Substitutions in a nanobody modelled against an archaeal methyltransferase

The target was the methylated-DNA--[protein]-cysteine S-methyltransferase of Candidatus Woesearchaeota.

Target sequence: MRLDERVWAFVSKVPEGKVTTYGEIAKALGTKAFRAIGGALSRNPTPIVVPCHRVVKSNGGIGGFFGKKRLISKKRELLEKEGIRFKERSDGLYVDDFKRMLFRF

Starting nanobody, numbered sequentially along the chain: QVQLQESGGGLVQAGGSLRLSCAASGSTVSKNIMTWYRQAPGKQREWVATMTPRGVVLYASSVEGRFTLSRDNAKNTVYLQMNSLKPEDTAVYYCNLYKEGRHYWGQGTQVTVSS

Computed backbone of the complex, before any changes:
């Protein structure tokens, strides 16, 4: 199975109301290829069905969405509608109560 | 059984507009992920726009600002308003409903944009 499809399969397990991280996906795959995981998420041919919007940074930072900064507000909206809250820091948005909201594979 | 019926396709000059409709039966549009895809001859199917059950809409960059996805829950129907059409938008447009791990497809509706 190609890397992209393996990434999408793991991401599809993340339930509404939870987030996961690039690091958790990497751990589940047995790899440290974080850039390759980010690429796979950007190539998602079925947005929302494969919930790549639920993947955030390991420190709880919201991260990018399809590699485009202008889509971060849409990612926030998607996650807030699913029950995720954010807190603002000087360098961006962070998942509130991140430890509790984190989904591990 | 879930059935989707697309309509509203046709021939239009560049710069024109069309409104596609997708009427669903056997499942509720507001409770499922609703997506438009399109496929031009000889090309792979391309994602166009998705609406979540909670009403959040995401667009492909190629159509953002020109296309609007909406729904009418009373009619159990989603709409794709396509403005400022370009020849590159020529394709068969497919409505998709995603429910419980399965994709349900309409028959498609042809959109042809002439220069």
């Amino acid at each position: 199975m190609r890397l992209d499809e393996r990434v999408w399969a793991f991401v599809s397990k993340v339930p509404e109301g939870k987030v996961t991280t690039y690091g958790e996906i990497a751990k589940a795959l047995g790899t440290k290829a974080f850039r390759a995981i980010g690429g796979a998420l950007s190539r998602n041919p079925t947005p929302i069905v494969v919930p790549c919007h639920r993947v955030v940074k390991s420190n709880g930072g919201i991260g990018g969405f399809f590699g485009k900064k202008r889509l971060i507000s849409k990612k926030r909206e998607l996650l807030e509608k699913e029950g995720i809250r954010f807190k603002e820091r000087s360098d961006g948005l962070y998942v509130d109560d991140f430890k509790r909201m984190l989904f591990r594979f | 059984q879930v059935q989707l019926q697309e309509s509203g396709g046709g021939l239009v000059q560049a710069g024109g507009s069309l409104r596609l409709s997708c009427a669903a039966s056997g499942s509720t549009v507001s409770k499922n992920i609703m997506t438009w895809y399109r496929q031009a001859p000889g090309k792979q199917r391309e994602w166009v726009a998705t609406m979540t059950p909670r009403g959040v809409v995401l667009y492909a960059s190629s159509v953002e600002g020109r296309f609007t996805l909406s729904r009418d829950n009373a009619k159990n129907t989603v709409y794709l308003q396509m403005n400022s059409l370009k020849p590159e938008d020529t394709a068969v447009y497919y409505c998709n409903l995603y429910k419980e791990g399965r994709h349900y497809w309409g028959q498609g509706t042809q959109v042809t944009v002439s220069s």

All structures and effects on binding described here were predicted by computer rather than measured.

The first design carried Val56Lys in the nanobody's CDR2 loop, and computed binding went down sharply. Val56 had rested against Glu77 and Leu78 on a target helix, whereas the lysine variant could not be placed reliably on the target. A positive charge might seem a good partner for Glu77, but a long, flexible side chain was probably a poor replacement for a compact one beside Leu78.

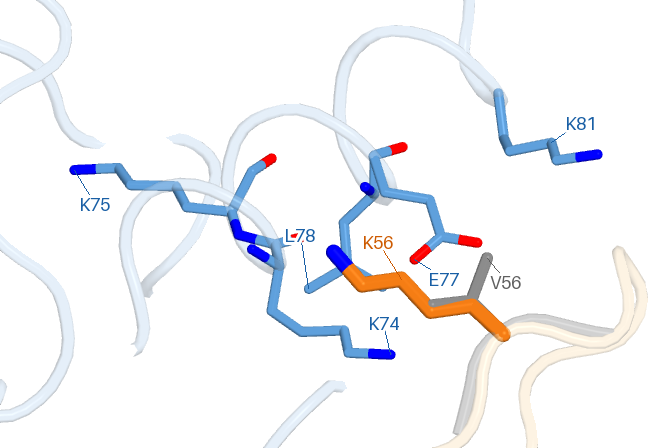
Val56Lys near target Lys74, Glu77, Leu78 and Lys81, with the old side chain in gray, the new one in orange and target residues in blue. Dashes in these pictures mark polar contacts in a single prediction; some don't hold up in repeat predictions, and the text doesn't count them.

Pro53Thr, also in CDR2, improved predicted binding. Neither residue made lasting contact with the target, so the contacts do not explain the gain. Proline restricts the backbone, and its removal may have let the loop settle more comfortably. This design became the parent sequence, the one on which further substitutions were made and against which they were judged.

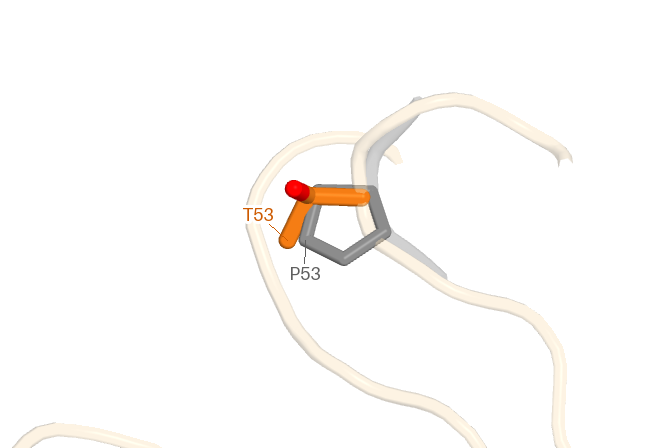
Pro53Thr, with no target residue near enough to be drawn.

Val57Trp in CDR2 was predicted to be strongly deleterious. Val57 had formed a backbone hydrogen bond to target Lys74, and with tryptophan no dependable complex emerged. Tryptophan has the same backbone groups, so its large ring may have acted indirectly by disturbing the shape of the loop.

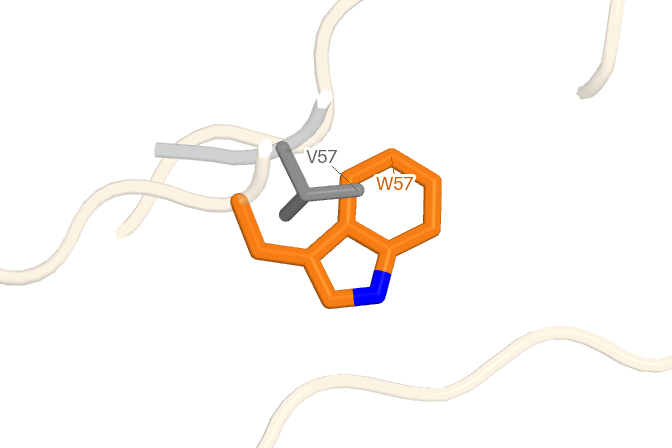
Val57Trp, with no target residue within drawing range.

With Arg54Thr in CDR2, predicted binding was reduced. Arg54 had formed a salt bridge with Glu16 in a target loop while lying against Lys81 on the helix. Threonine kept the contact with Lys81 but lost Glu16, presumably because it was too short to reach the carboxylate.

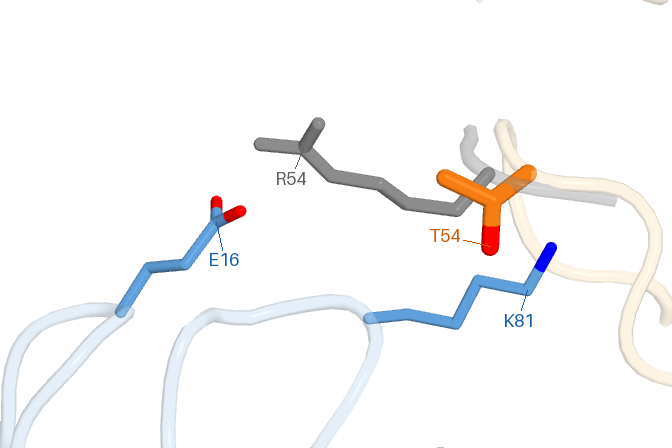
Arg54Thr beside target Glu16 and Lys81.

The combination Arg54Gly/Tyr98Phe/Glu100Gly was expected to hurt binding. Glycine gave up the salt bridge to target Glu16 and only grazed Lys81. In CDR3, Phe98 lay against target Val49 as the tyrosine had, and position 100 had no persistent contact before or after. The visible loss was at position 54, although this design alone could not apportion the effect.

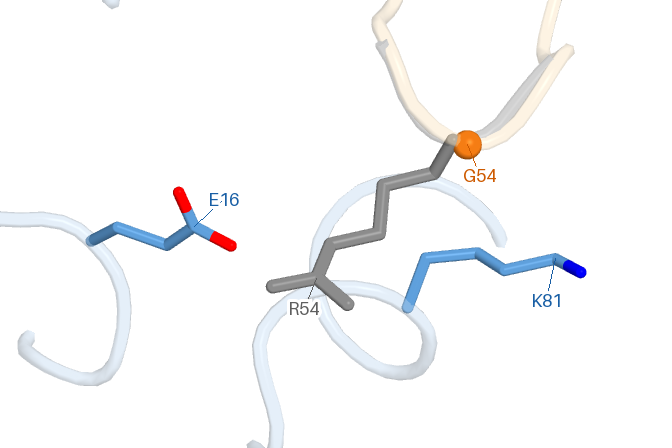
Arg54Gly with target Glu16 and Lys81.

Val56Tyr lowered computed binding greatly. In the parent sequence, Val56 was nestled against target Glu77, Leu78 and Lys81, but the tyrosine variant had no well-defined position on the target. An aromatic ring probably needed more room than this part of the helix allowed.

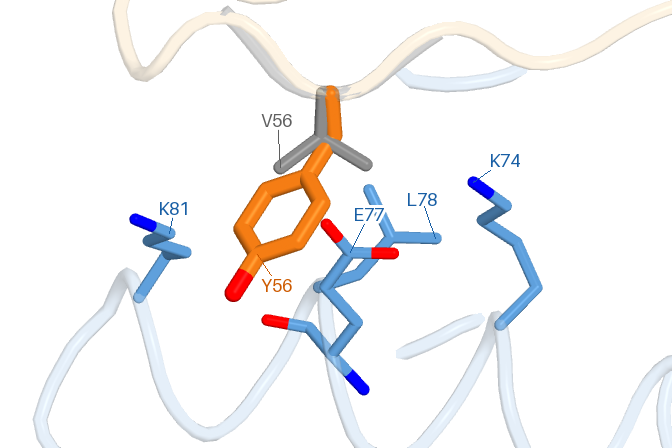
Val56Tyr near target Lys74, Glu77, Leu78 and Lys81.

In CDR1, Ile33Val caused a large drop in predicted binding. Ile33 had covered Ile48 and Val49, hydrophobic neighbours in a target loop, and the shortened variant yielded no reliable complex. Valine is only one carbon smaller than isoleucine, which suggests that this patch depended on close filling as well as nonpolar character.

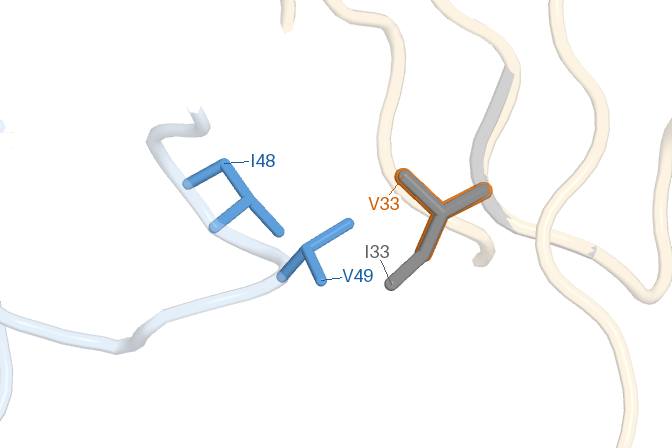
Ile33Val next to target Ile48 and Val49.

Arg54Ser/Val56Thr/Tyr98Arg was predicted to be highly deleterious, and its binding arrangement was uncertain. Serine removed the charge that had paired with target Glu16, threonine put a hydroxyl where Val56 had met Leu78, and arginine replaced the ring lying on Val49 with a charged group. Any of these could have contributed.

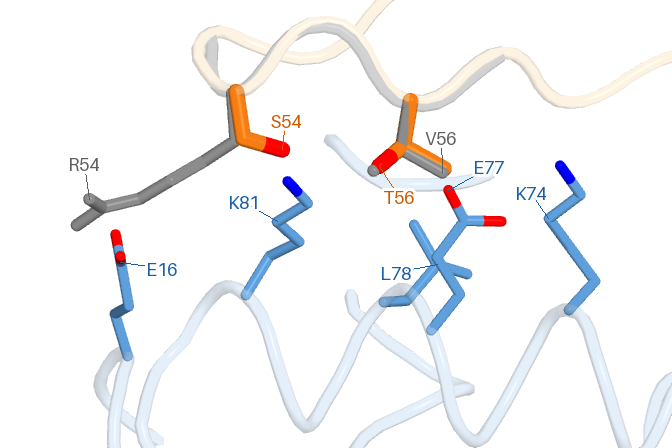
Val56Thr and Arg54Ser near target Glu16, Glu77, Leu78 and Lys81.

Computed binding went down with Leu58Tyr in CDR2. Leu58 had touched target Phe65, whereas the tyrosine lay against Ile48, Leu78 and Lys81 and hydrogen-bonded to Glu82, with the whole nanobody shifted. In this position, the nanobody's Trp47 reached target Ile48, and the backbones of its Val57 and Tyr59 bonded to target Lys81 and Lys74, respectively. However, nanobody Ile33 and Thr52 left target Ile48, and Arg54 left target Lys81. The new interactions apparently did not make up for those they displaced.

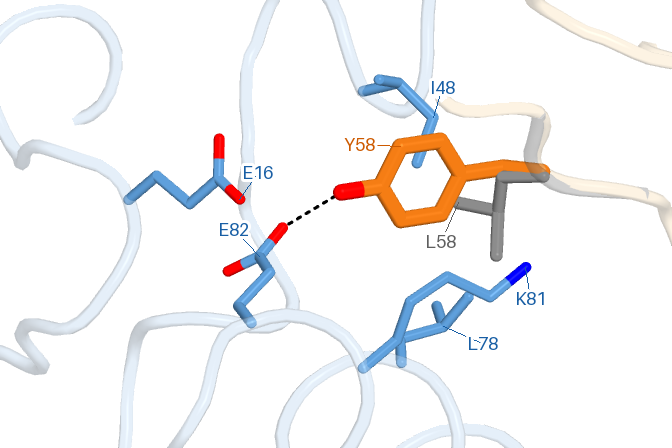
Leu58Tyr among target Glu16, Ile48, Leu78, Lys81 and Glu82.

Val56Arg/Val57Gln/Leu58Lys reduced predicted binding severely, leaving no trustworthy model of the complex. The original residues had met the target helix from Lys74 to Lys81, along with Phe65. All three replacements were long and polar, and two brought positive charge toward a surface already bearing lysines. Lost nonpolar contact and repulsion were both plausible causes.

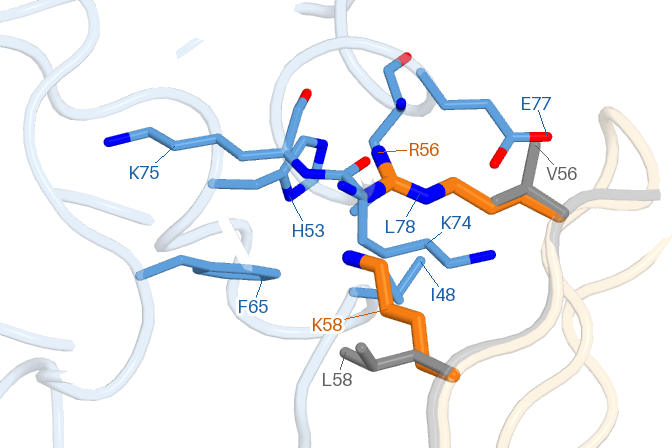
Val56Arg and Leu58Lys near target Phe65, Lys74, Glu77 and Leu78.

On its own, Arg54Gly was expected to hurt binding. The salt bridge with target Glu16 disappeared, and little contact with Lys81 remained. This substitution was therefore enough to cause a decline without the two CDR3 changes that had accompanied it earlier. Together with the threonine result, it suggested that position 54 needed a side chain able to reach Glu16.

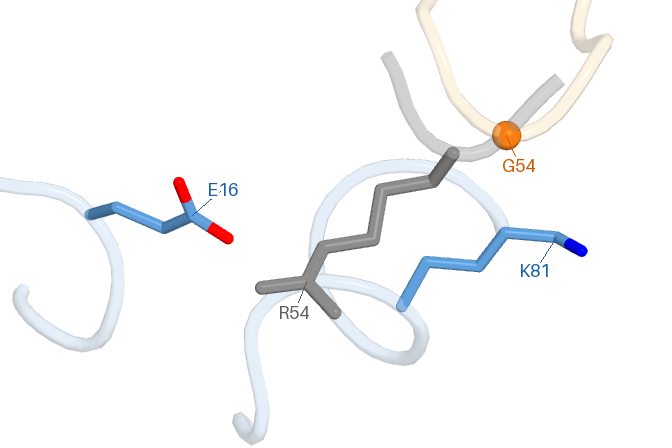
Arg54Gly alongside target Glu16 and Lys81.

Val56Ile sent computed binding steeply down. Isoleucine touched target Glu77, Leu78 and Lys81 just as valine had, so the contacts offer no explanation. One inference, consistent with the lysine and tyrosine results, is that the site was too snug for even one extra carbon.

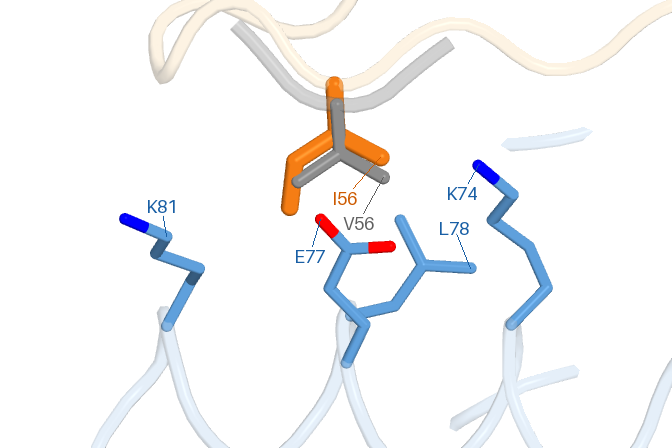
Val56Ile with target Lys74, Glu77, Leu78 and Lys81.

Arg54His sent computed binding steeply up. The salt bridge to target Glu16 gave way to a hydrogen bond, and histidine lay against both Glu16 and Lys81. Its compact ring could offer a polar nitrogen and a flat packing surface together, and being usually uncharged, it may have sat more easily beside Lys81. Engaging Glu16 thus seemed to matter more than having a formal charge. This design became the parent sequence.

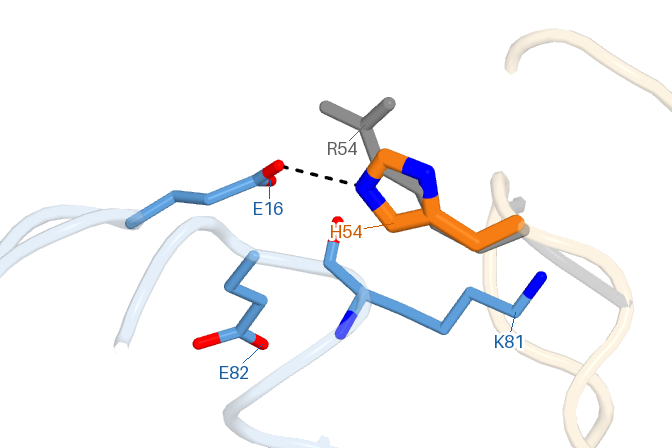
Arg54His near target Glu16, Lys81 and Glu82.

Thr50Val/Val57Ile/Glu100Gln was predicted to be beneficial. In CDR2, Val50 kept threonine's contact with target Ile48 while exchanging a hydroxyl for a methyl group, a reasonable match for a hydrophobic partner. Ile57 preserved the backbone hydrogen bond to target Lys74, and Gln100, like the glutamate, had no regular partner. Elsewhere, the nanobody's framework Trp47 gained contact with target Pro45, and its Leu58 with target Pro47. The fit against this loop may have become closer, but no single substitution could be credited. All three were carried into the new parent sequence.

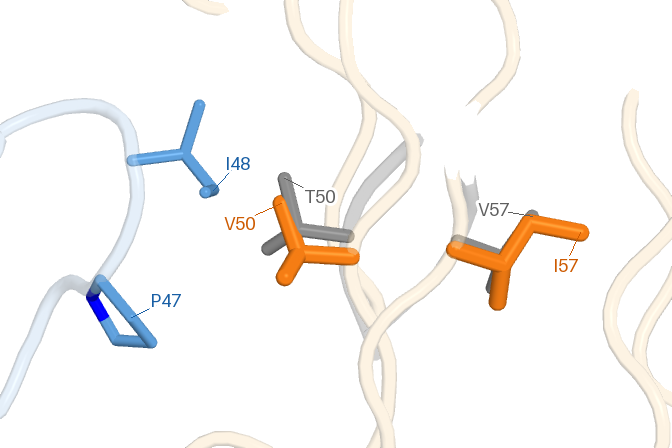
Thr50Val and Val57Ile, with target Pro47 and Ile48.

Predicted binding was much reduced by Val50Ile/Thr52Trp/Val56Tyr, which gave no convincing complex. Val50 and Thr52 in CDR2 had both rested on target Ile48, and Val56 on the helix. Enlarging all three probably crowded the interface. Because Val56Tyr had been strongly unfavorable alone, little could be concluded about the other two.

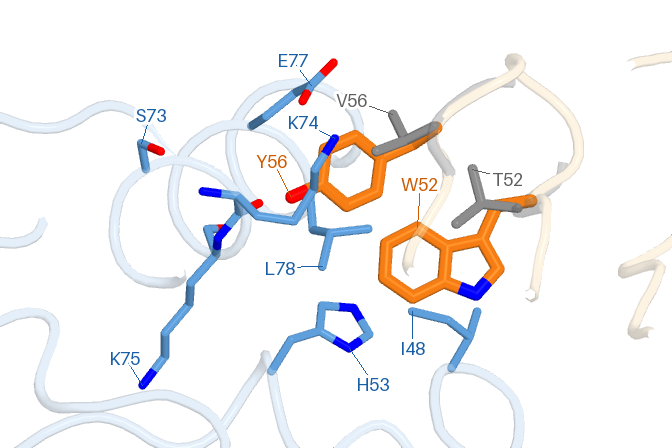
Val56Tyr and Thr52Trp near target Ile48, Lys74, Glu77 and Leu78.

Val56Lys, made this time in the current parent sequence, was again expected to hurt binding badly. Valine's fit against target Glu77, Leu78 and Lys81 was replaced by an uncertain placement of the whole nanobody. The substitutions accumulated nearby had evidently not made room for a long, charged residue.

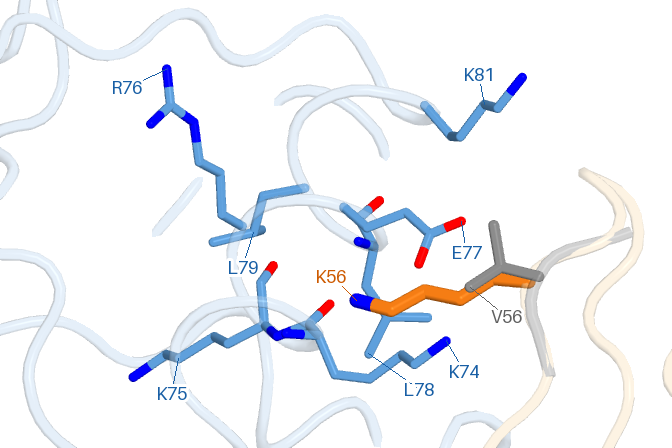
Val56Lys near target Lys74, Glu77, Leu78 and Lys81.

For Val56Asn/Ile57Ala/Leu58Pro, computed binding fell markedly and the complex could not be modelled with confidence. Asparagine brought a polar amide to target Leu78, alanine trimmed the residue whose backbone bonded to Lys74, and proline replaced the leucine that had spanned Pro47 and Phe65. Proline also lacks a backbone NH and may have distorted this stretch, but the effects were not separated.

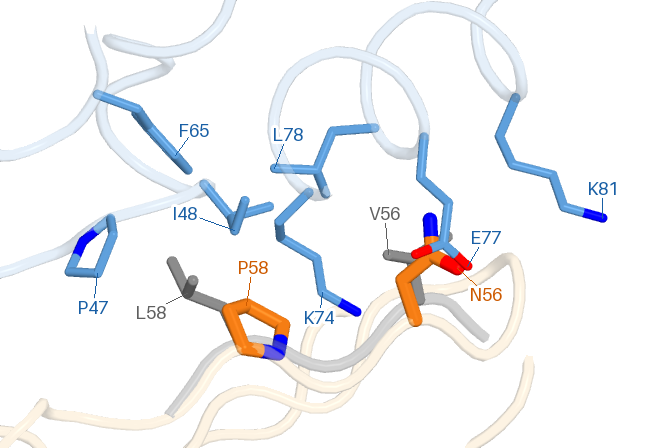
Leu58Pro and Val56Asn near target Pro47, Phe65, Glu77 and Leu78.

Ile33Phe/Thr52Ala/Leu58Phe was predicted to be very deleterious, with no credible arrangement of the two proteins. Rings replaced the aliphatic side chains that had met target Ile48 and Val49 (Ile33) and Pro47 and Phe65 (Leu58), while alanine offered Ile48 less surface than Thr52 had. All the new residues were nonpolar, so shape may have been the difficulty, as was suggested by the earlier changes at positions 33 and 58.

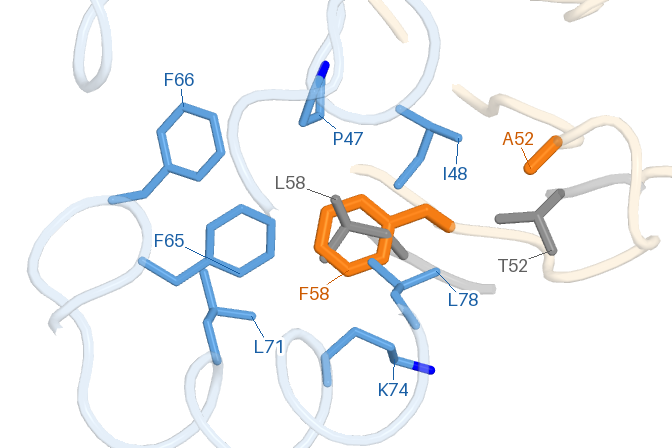
Leu58Phe and Thr52Ala near target Pro47, Ile48, Phe65 and Phe66.

Ile33Tyr/Thr52Ala/Val56Ile greatly reduced predicted binding. Each new residue kept its predecessor's target partners: Tyr33 met Ile48 and Val49, Ala52 met Ile48, and Ile56 met Glu77, Leu78 and Lys81. The losses lay elsewhere, as the nanobody's His54 gave up both its hydrogen bond and its packing with target Glu16, and His103 in CDR3 left target Val49. Added bulk may have unseated these outlying residues, although Val56Ile had already caused a large decline alone.

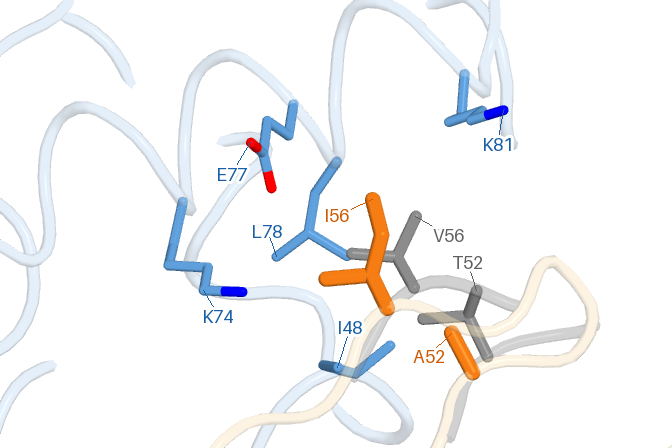
Val56Ile and Thr52Ala with target Ile48, Glu77, Leu78 and Lys81.

The best design overall carried Thr50Val/Pro53Thr/Arg54His/Val57Ile/Glu100Gln. Its interface was modelled with confidence, and its predicted binding was much better than that of the starting nanobody.

Final sequence: QVQLQESGGGLVQAGGSLRLSCAASGSTVSKNIMTWYRQAPGKQREWVAVMTTHGVILYASSVEGRFTLSRDNAKNTVYLQMNSLKPEDTAVYYCNLYKQGRHYWGQGTQVTVSS

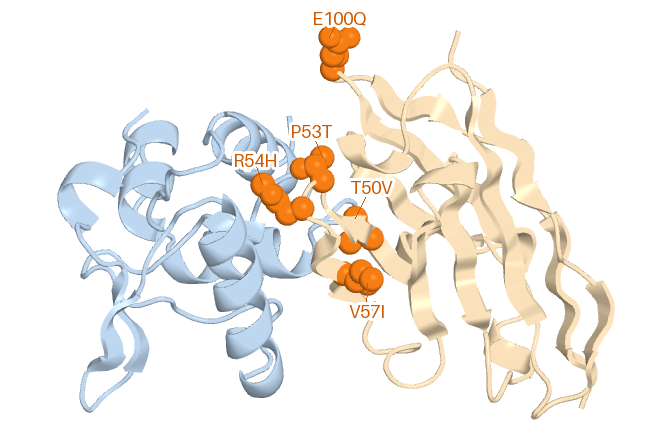
The final complex, with the target in pale blue, the nanobody in pale orange and the side chains that differ from the start as orange spheres.

For this target, the predictions favored closely fitted, mostly nonpolar side chains over the loop from Pro45 to Val49. The nanobody's Ile33, Val50 and Thr52 surrounded target Ile48, while its Ile33, Tyr98 and His103 covered target Val49. Its Leu58 met target Pro47 and Phe65, and the framework rings Tyr37 and Trp47 extended the interface to target Thr46 and to Pro45, Pro47 and Phe66, respectively. Along the target helix, the preferred features were valine at nanobody position 56 against Glu77, Leu78 and Lys81, and a backbone hydrogen bond to Lys74 from valine or isoleucine at position 57. Target Glu16 was best served by histidine at nanobody position 54, with arginine second. Threonine was preferred to proline at nanobody position 53, and framework Glu64 formed a salt bridge with target Arg70 that was never tested.

The predictions argued against shortening the nanobody's Ile33, putting small residues at position 54, introducing tryptophan at 57 or tyrosine at 58, and above all replacing Val56, where every design with a different residue had far lower computed binding.